# Recognizing a strand edge on a DUF6504 protein

The binder covers the exposed edge of a β-strand and a neighbouring patch of hydrophobic and charged side chains. This surface belongs to a DUF6504 domain-containing protein from an Anaerolineae bacterium, and the binder is a 92-residue miniprotein.

Target sequence: MTDIEYFNDPIALMVTINAMGEVSPRQFDWRDQQYTIVSVGRQWQTEDGRHVLVEIPNGDRFELHLDRADLRWRIIKAWRTLAAV

Starting binder: SYYILRIEVFRKAGDPGNPLLQSAPEVKAVFELDGDGEVEFELKKQVKNEEELLDAMKEAAKEVKKALGLPEDADVTLRAEILDPEEAEEAQ

Predicted starting complex, target first:
């Protein structure tokens, strides 16, 4: 079961830069928890900045937003798997 | 107006050299924070927009490889933080 939640939380982001200069998000700190990114999905640009979909090991997905105005990363949306009883 | 990209690089204490980091072209440089880890060095760059931010991160990766003696084809993992000028002064 997947629930959709909306946020506007700032995050700390750790990135890897490869030999070709490509930047990939690898880990984020959110609400005093560290989340390792195992897959980077769709990326797109809007008037408000860059959006990146990421997946963590348990299959939960997050939409990260790099805000054009202040250049800071935030979580704005999450698709989290809720535990069944 | 402008923002300060602050990059901190940490070295894991007690790991004088990972052979995989030194010998494999696809192995990324790994920097881990311990409870008692030390900042290896710090880079600050002025950035005004996303294009400058991405360029600054690419240049910082090159500077890190040079400073730490890493191969040019190594991946570099960085902790990056955006500060406004007032925050950057307080963080010093």
């Amino acid at each position: 079961m997947t629930d959709i939640e909306y946020f506007n939380d700032p995050i700390a982001l750790m990135v890897t830069i490869n030999a070709m200069g490509e930047v990939s998000p690898r880990q984020f700190d959110w609400r005093d928890q560290q989340y390792t990114i195992v897959s980077v999905g769709r990326q797109w640009q809007t008037e408000d900045g860059r959006h990146v979909l990421v997946e963590i090991p348990n299959g939960d997905r997050f939409e990260l937003h790099l805000d054009r105005a202040d250049l800071r990363w935030r979580i704005i949306k999450a698709w989290r798997t809720l535990a069944a009883v | 107006s402008y923002y300060i990209l602050r990059i901190e690089v940490f070295r894991k204490a007690g790991d004088p050299g990972n052979p995989l980091l030194q010998s494999a072209p696809e192995v990324k440089a790994v920097f881990e924070l311990d409870g008692d880890g030390e900042v290896e060095f710090e880079l600050k760059k002025q950035v005004k927009n996303e294009e400058e931010l991405l360029d600054a991160m690419k240049e910082a990766a090159k500077e890190v490889k040079k400073a730490l003696g890493l191969p040019e084809d190594a991946d570099v993992t960085l902790r990056a933080e955006i500060l406004d000028p007032e925050e950057a002064e307080e963080a010093q």

The binder's third strand pairs with the target's backbone at Val15 and Ile17, while its first helix lies across the target's Val15, Ile17, Gly21 and Leu66. The structures and binding changes described here come from computation, and none has been observed experimentally. Each mutant is made from the best design so far and compared with it.

## The paired strands and the binder's loops

L78Y replaces a leucine that pairs with the backbone of the target's Val15 and rests against its Ile17. The predicted grip on the target loosens. No reliable bound arrangement emerges, so any reason is tentative, but tyrosine's hydroxyl may be costly to bury among hydrocarbon side chains.

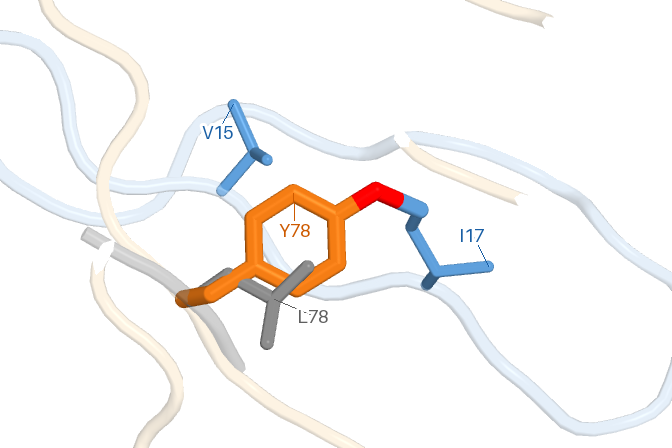
L78Y beside the target's Val15 and Ile17, with the old side chain gray, the new one orange and target residues blue. Throughout, dashed lines are the polar contacts of just the one model drawn; the text counts only contacts that most of the models share.

V76L alters the residue whose backbone hydrogen-bonds to the target's Ile17. Predicted affinity goes down, and the binder's placement is again uncertain. Valine branches at its β-carbon, which favors an extended strand; the longer leucine may support this pairing less well.

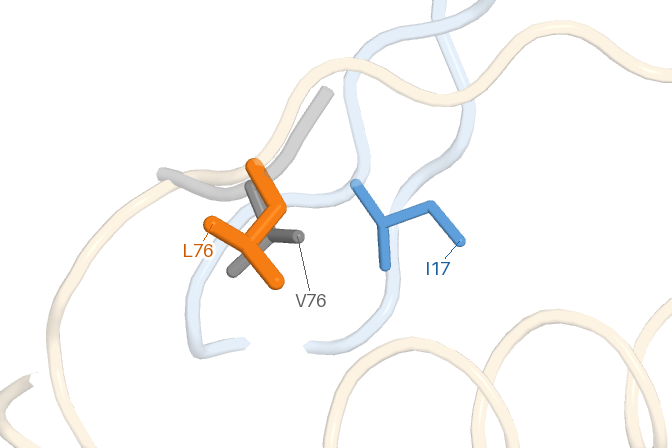
V76L beside the target's Ile17.

Just before that strand, D75F changes an aspartate lying against the target's Thr16 and Asn18. This is predicted to be a much worse binder. The complex cannot be modelled with confidence, though a large nonpolar ring plausibly suits these polar neighbours poorly.

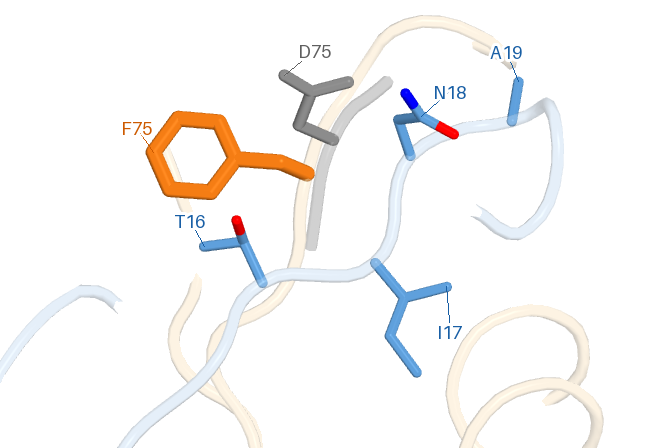
D75F with the target's Thr16, Ile17, Asn18 and Ala19.

K28P changes a loop lysine with no lasting target contact. In short, better binding is expected, and the mutation is kept. Proline makes no steady contact either, but the binder's Ala80 gains a backbone hydrogen bond to the target's Leu13, extending the strand pairing. A stiffer loop may help indirectly.

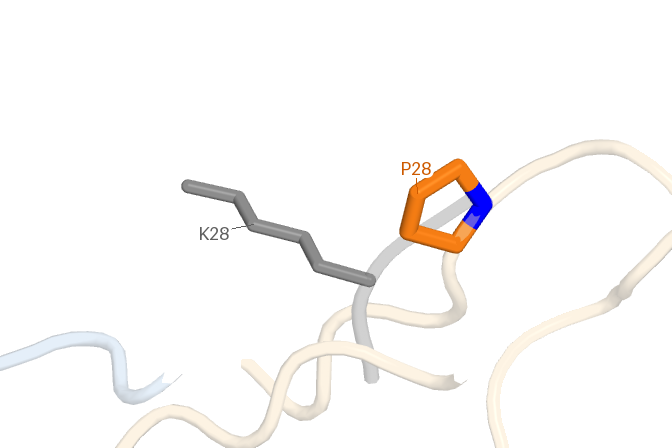
K28P, with the earlier binder laid onto the new pose and no target residue near enough to draw.

T77S trims a threonine that touches the target's Met14 and hydrogen-bonds to its Thr16. Carrying it, the binder forms a weaker computed interaction than the best design so far. Serine keeps the hydrogen bond but loses Met14, which the binder's Arg79 now touches. Threonine's methyl group probably contributes both packing and strand preference.

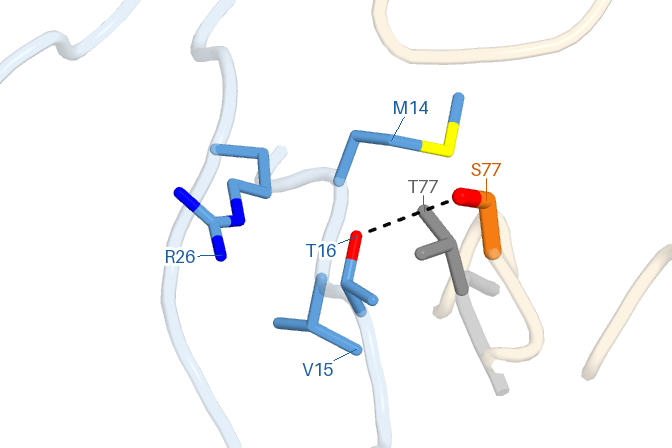
T77S with the target's Met14, Val15, Thr16 and Arg26.

V27F+N49T+D75T alters three loop residues: Val27 has no steady partner, Asn49 grazes the target's Leu71, and Asp75 meets its Thr16 and Asn18. The modelled grip loosens sharply, and no dependable pose is found. The blame cannot be assigned, although both mutants lacking Asp75 fare badly.

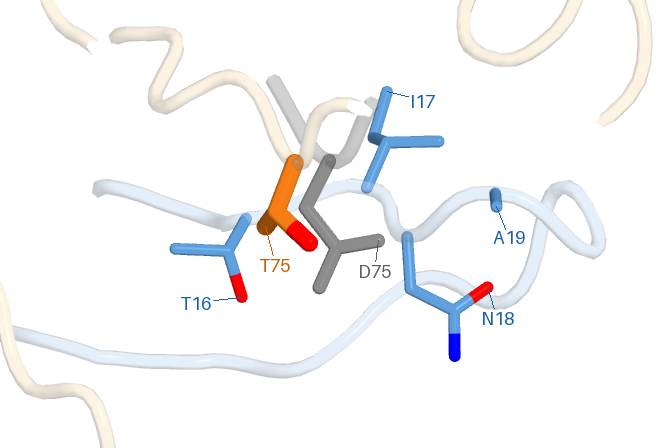
D75T with the target's Thr16, Ile17, Asn18 and Ala19.

N49H changes only the asparagine that grazes the target's Leu71. Computed affinity falls. Histidine makes the same marginal contact, so the interface offers no explanation; asparagine may instead help shape the loop leading into the binder's helix.

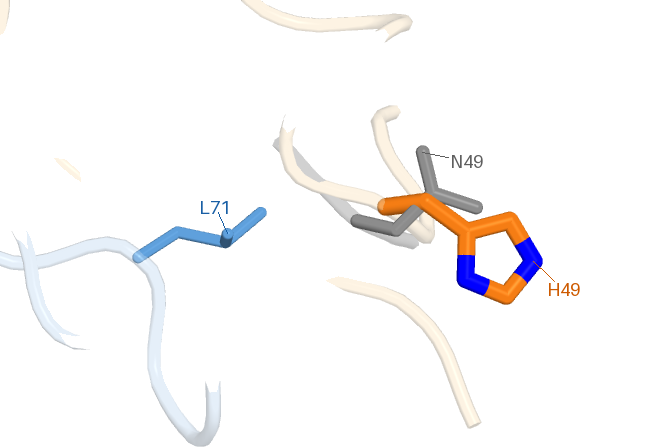
N49H beside the target's Leu71.

V76A shortens the valine paired with the target's Ile17. The prediction is a poorer binder, although the backbone hydrogen bond survives. Since both a larger and a smaller side chain fall short, valine's branched shape probably matters for holding the strand in place.

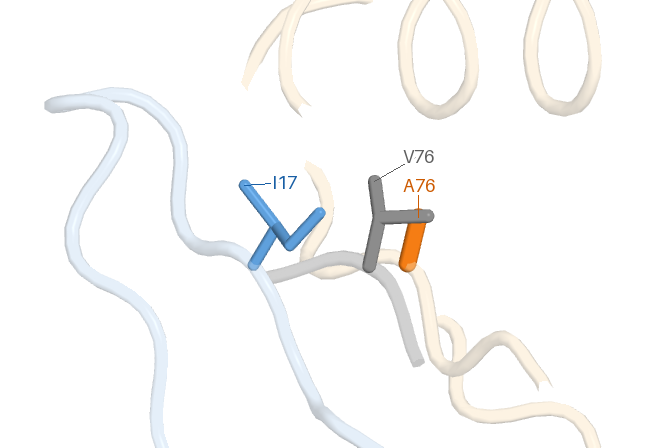
V76A beside the target's Ile17.

E32T replaces a loop glutamate without a steady target partner. Put briefly, binding is predicted to be about the same, and the mutation is not kept. Threonine also makes no steady contact. Elsewhere, the binder's Leu78 replaces its Met57 against the target's Val15, and the target's Arg72 trades a salt bridge with binder Asp84 for a hydrogen bond with the backbone of binder Ile82. These exchanges may cancel.

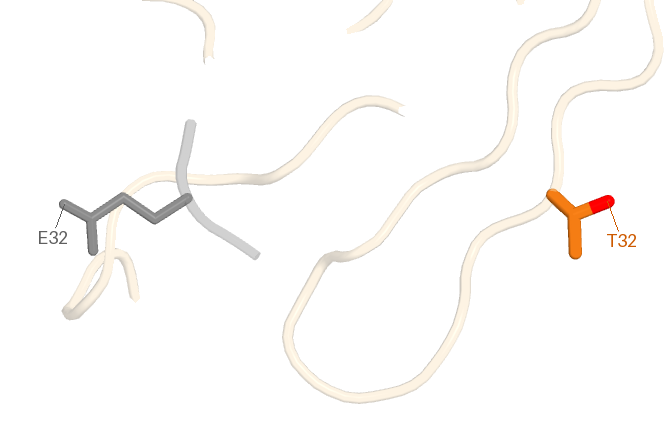
E32T, with the earlier binder laid onto the new pose and no target residue near enough to draw.

## The end of the strand, by the target's Leu71 and Arg72

I82T replaces an isoleucine resting on the target's Leu71 and Arg72. With it, the modelled interaction is stronger than that of the best design so far, and the mutation is carried forward. Threonine keeps both contacts and adds a hydrogen bond to the Leu71 backbone, while the binder's Met57 moves from the target's Val15 to its Val23. The likely advantage is a hydroxyl on a side chain still branched enough to pack.

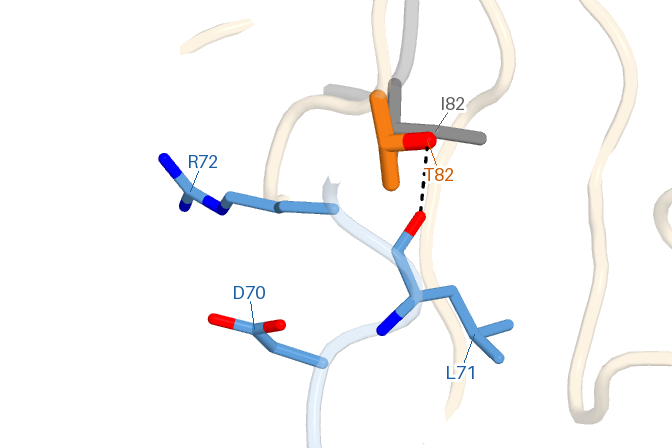
I82T with the target's Asp70, Leu71 and Arg72.

D73E+T82S+L83K changes that threonine along with Asp73 and Leu83, which only brush the target's Ala19 and Arg72, respectively. The predicted grip becomes far looser. Glu73 and Lys83 remain peripheral. Ser82 hydrogen-bonds to Arg72 through its backbone but loses the bond to Leu71, and the pairing of binder Ala80 with target Leu13 disappears. This end of the strand may be less well anchored, though no single mutation is isolated.

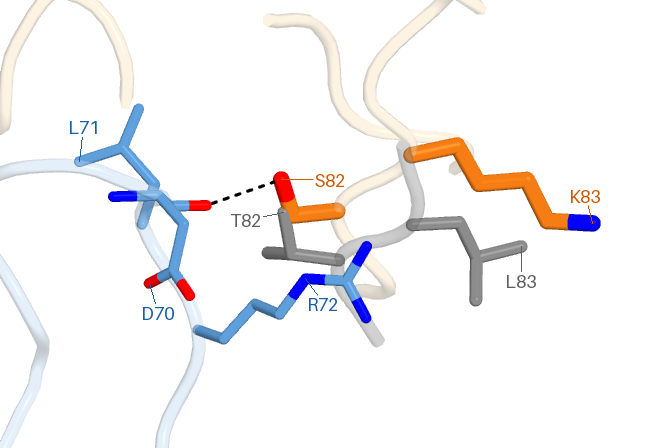
T82S and L83K with the target's Asp70, Leu71 and Arg72.

## The hydrophobic centre and its rim

K58R+A74E+L78F changes a lysine lying on the target's Gly21, an alanine skimming its Ile17 and Ala19, and the leucine that pairs with Val15 and touches Ile17. Predicted affinity rises, and all three mutations are kept. Arg58 adds a hydrogen bond to the Gly21 backbone, Glu74 only skims Ile17, and Phe78 retains its pairing while packing against both Val15 and Ile17. Either new contact could contribute. The contrast with L78Y suggests that this site accepts a ring without a hydroxyl, although the accompanying mutations cloud the comparison.

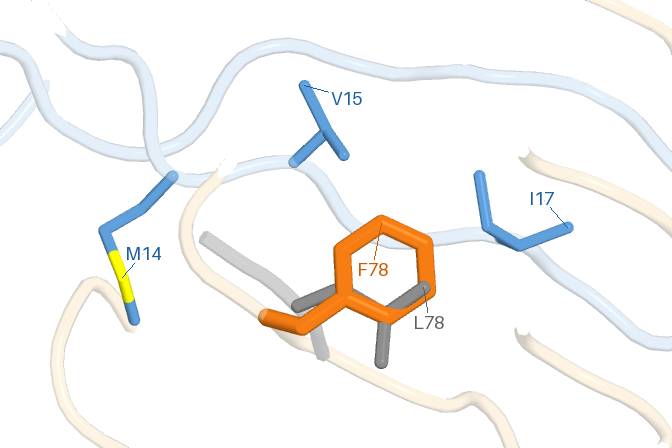
L78F with the target's Met14, Val15 and Ile17.

I7L+L54F+R79D involves Ile7, with no steady contact; Leu54, which grazes the target's Val23 and Arg50; and Arg79, which lies on the target's Ala12 and Met14 and forms a salt bridge with its Asp29. The mutant is expected to be a worse binder. The pose shifts, Leu7 still has no partner, and Phe54 packs against the target's Val23, Arg50 and Leu66. Asp79 retains only faint contacts, and losing the salt bridge may outweigh the added packing.

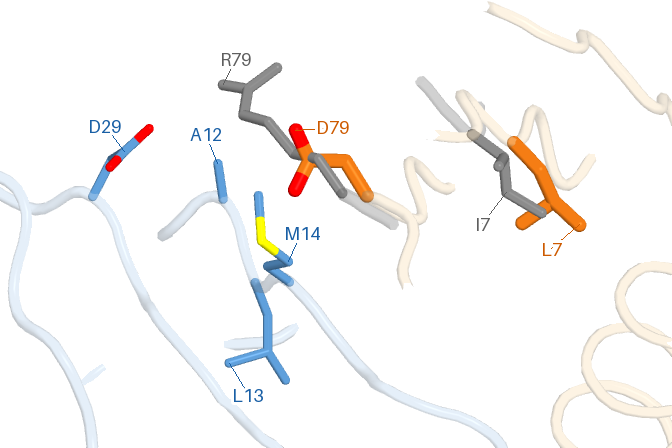
R79D and I7L with the target's Ala12, Leu13, Met14 and Asp29.

N49F revisits the asparagine at the fringe of the target's Leu71. The short verdict is much worse predicted binding. The ring hardly reaches Leu71, the binder shifts, and its Tyr3 loses contact with that leucine. As with histidine, a disturbed loop is a plausible cause.

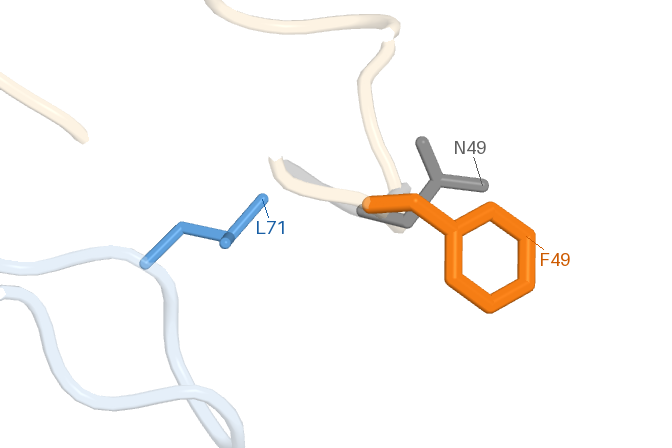
N49F beside the target's Leu71.

R58L+R79Y+E87D replaces Arg58, bonded to the target's Gly21 backbone, and Arg79 and Glu87, which form salt bridges with the target's Asp29 and Arg72. This mutant's computed interaction is far weaker than that of the best design so far. The pose shifts and all three polar links vanish. Leu58 touches the target's Ile17 and Gly21, and Tyr79 its Ala12 and Leu13, while the shorter Asp87 scarcely reaches Arg72. Nonpolar contact apparently cannot make up the combined loss.

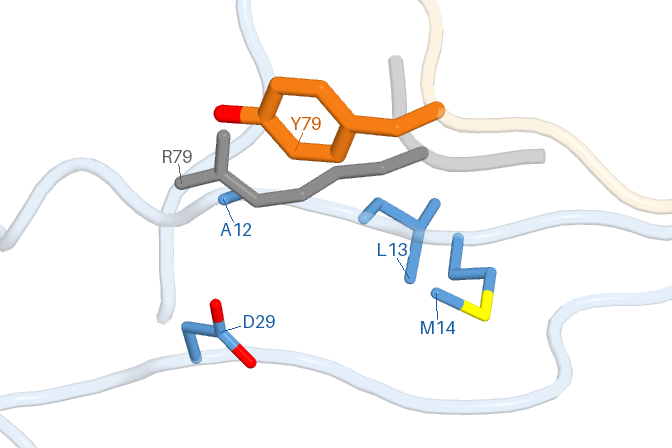
R79Y with the target's Ala12, Leu13, Met14 and Asp29.

E74Q+V76D+F78I changes Glu74, which skims the target's Ile17, and the two residues paired with its Ile17 and Val15. The modelled grip slackens greatly. All three positions keep their contacts, but the binder's Asp75 and Thr77 both lose the target's Thr16. Aspartate is a poor strand former and costly to bury, making V76D a suspect, though an unproven one.

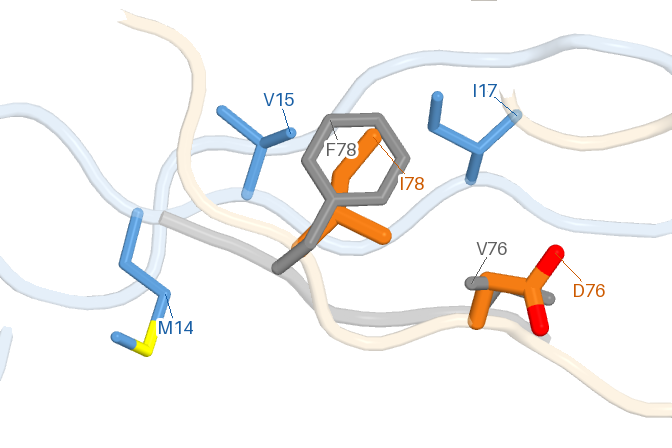
F78I and V76D with the target's Met14, Val15 and Ile17.

R11A removes a loop arginine with no steady target contact. Predicted affinity stays level, and the mutation is not kept. Alanine has no partner either, so this side chain probably contributes little to recognition.

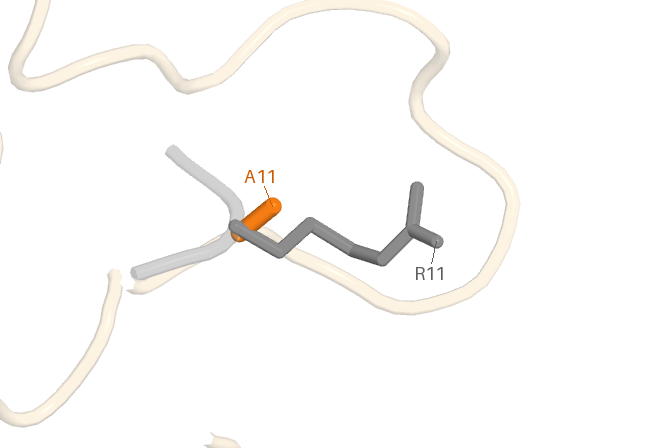
R11A, with no target residue near enough to draw.

## The whole interface

The best design overall carries K28P+K58R+A74E+L78F+I82T. It is predicted to bind far better than the starting design, with a confidently modelled interface.

Final binder: SYYILRIEVFRKAGDPGNPLLQSAPEVPAVFELDGDGEVEFELKKQVKNEEELLDAMREAAKEVKKALGLPEDEDVTFRAETLDPEEAEEAQ

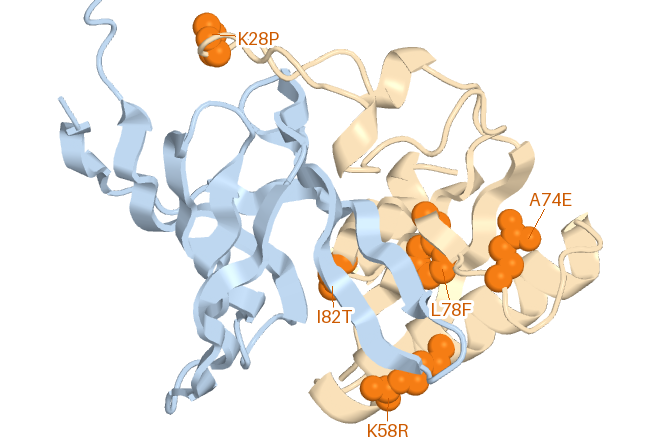
The final complex, with the target pale blue, the binder pale orange and side chains that differ from the start as orange spheres.

The predictions favor a binder strand whose residues 76, 78 and 80 pair with the target's Ile17, Val15 and Leu13. Along it, they prefer branched valine at 76, threonine at 77 to bond with the target's Thr16, and a nonpolar side chain such as phenylalanine at 78. Threonine at 82 both packs against and hydrogen-bonds to the target's Leu71, and proline at 28 appears to help indirectly.

Around this centre, the favored design has long charged side chains: Arg58 reaching the target's Gly21 backbone, Arg79 its Asp29, and Glu87 its Arg72. The evidence for these comes from combined mutations. The predictions argue against giving up those polar links, replacing the binder's Asp75 or Val76, trimming its threonines to serine, or placing tyrosine at 78 or a ring at 49.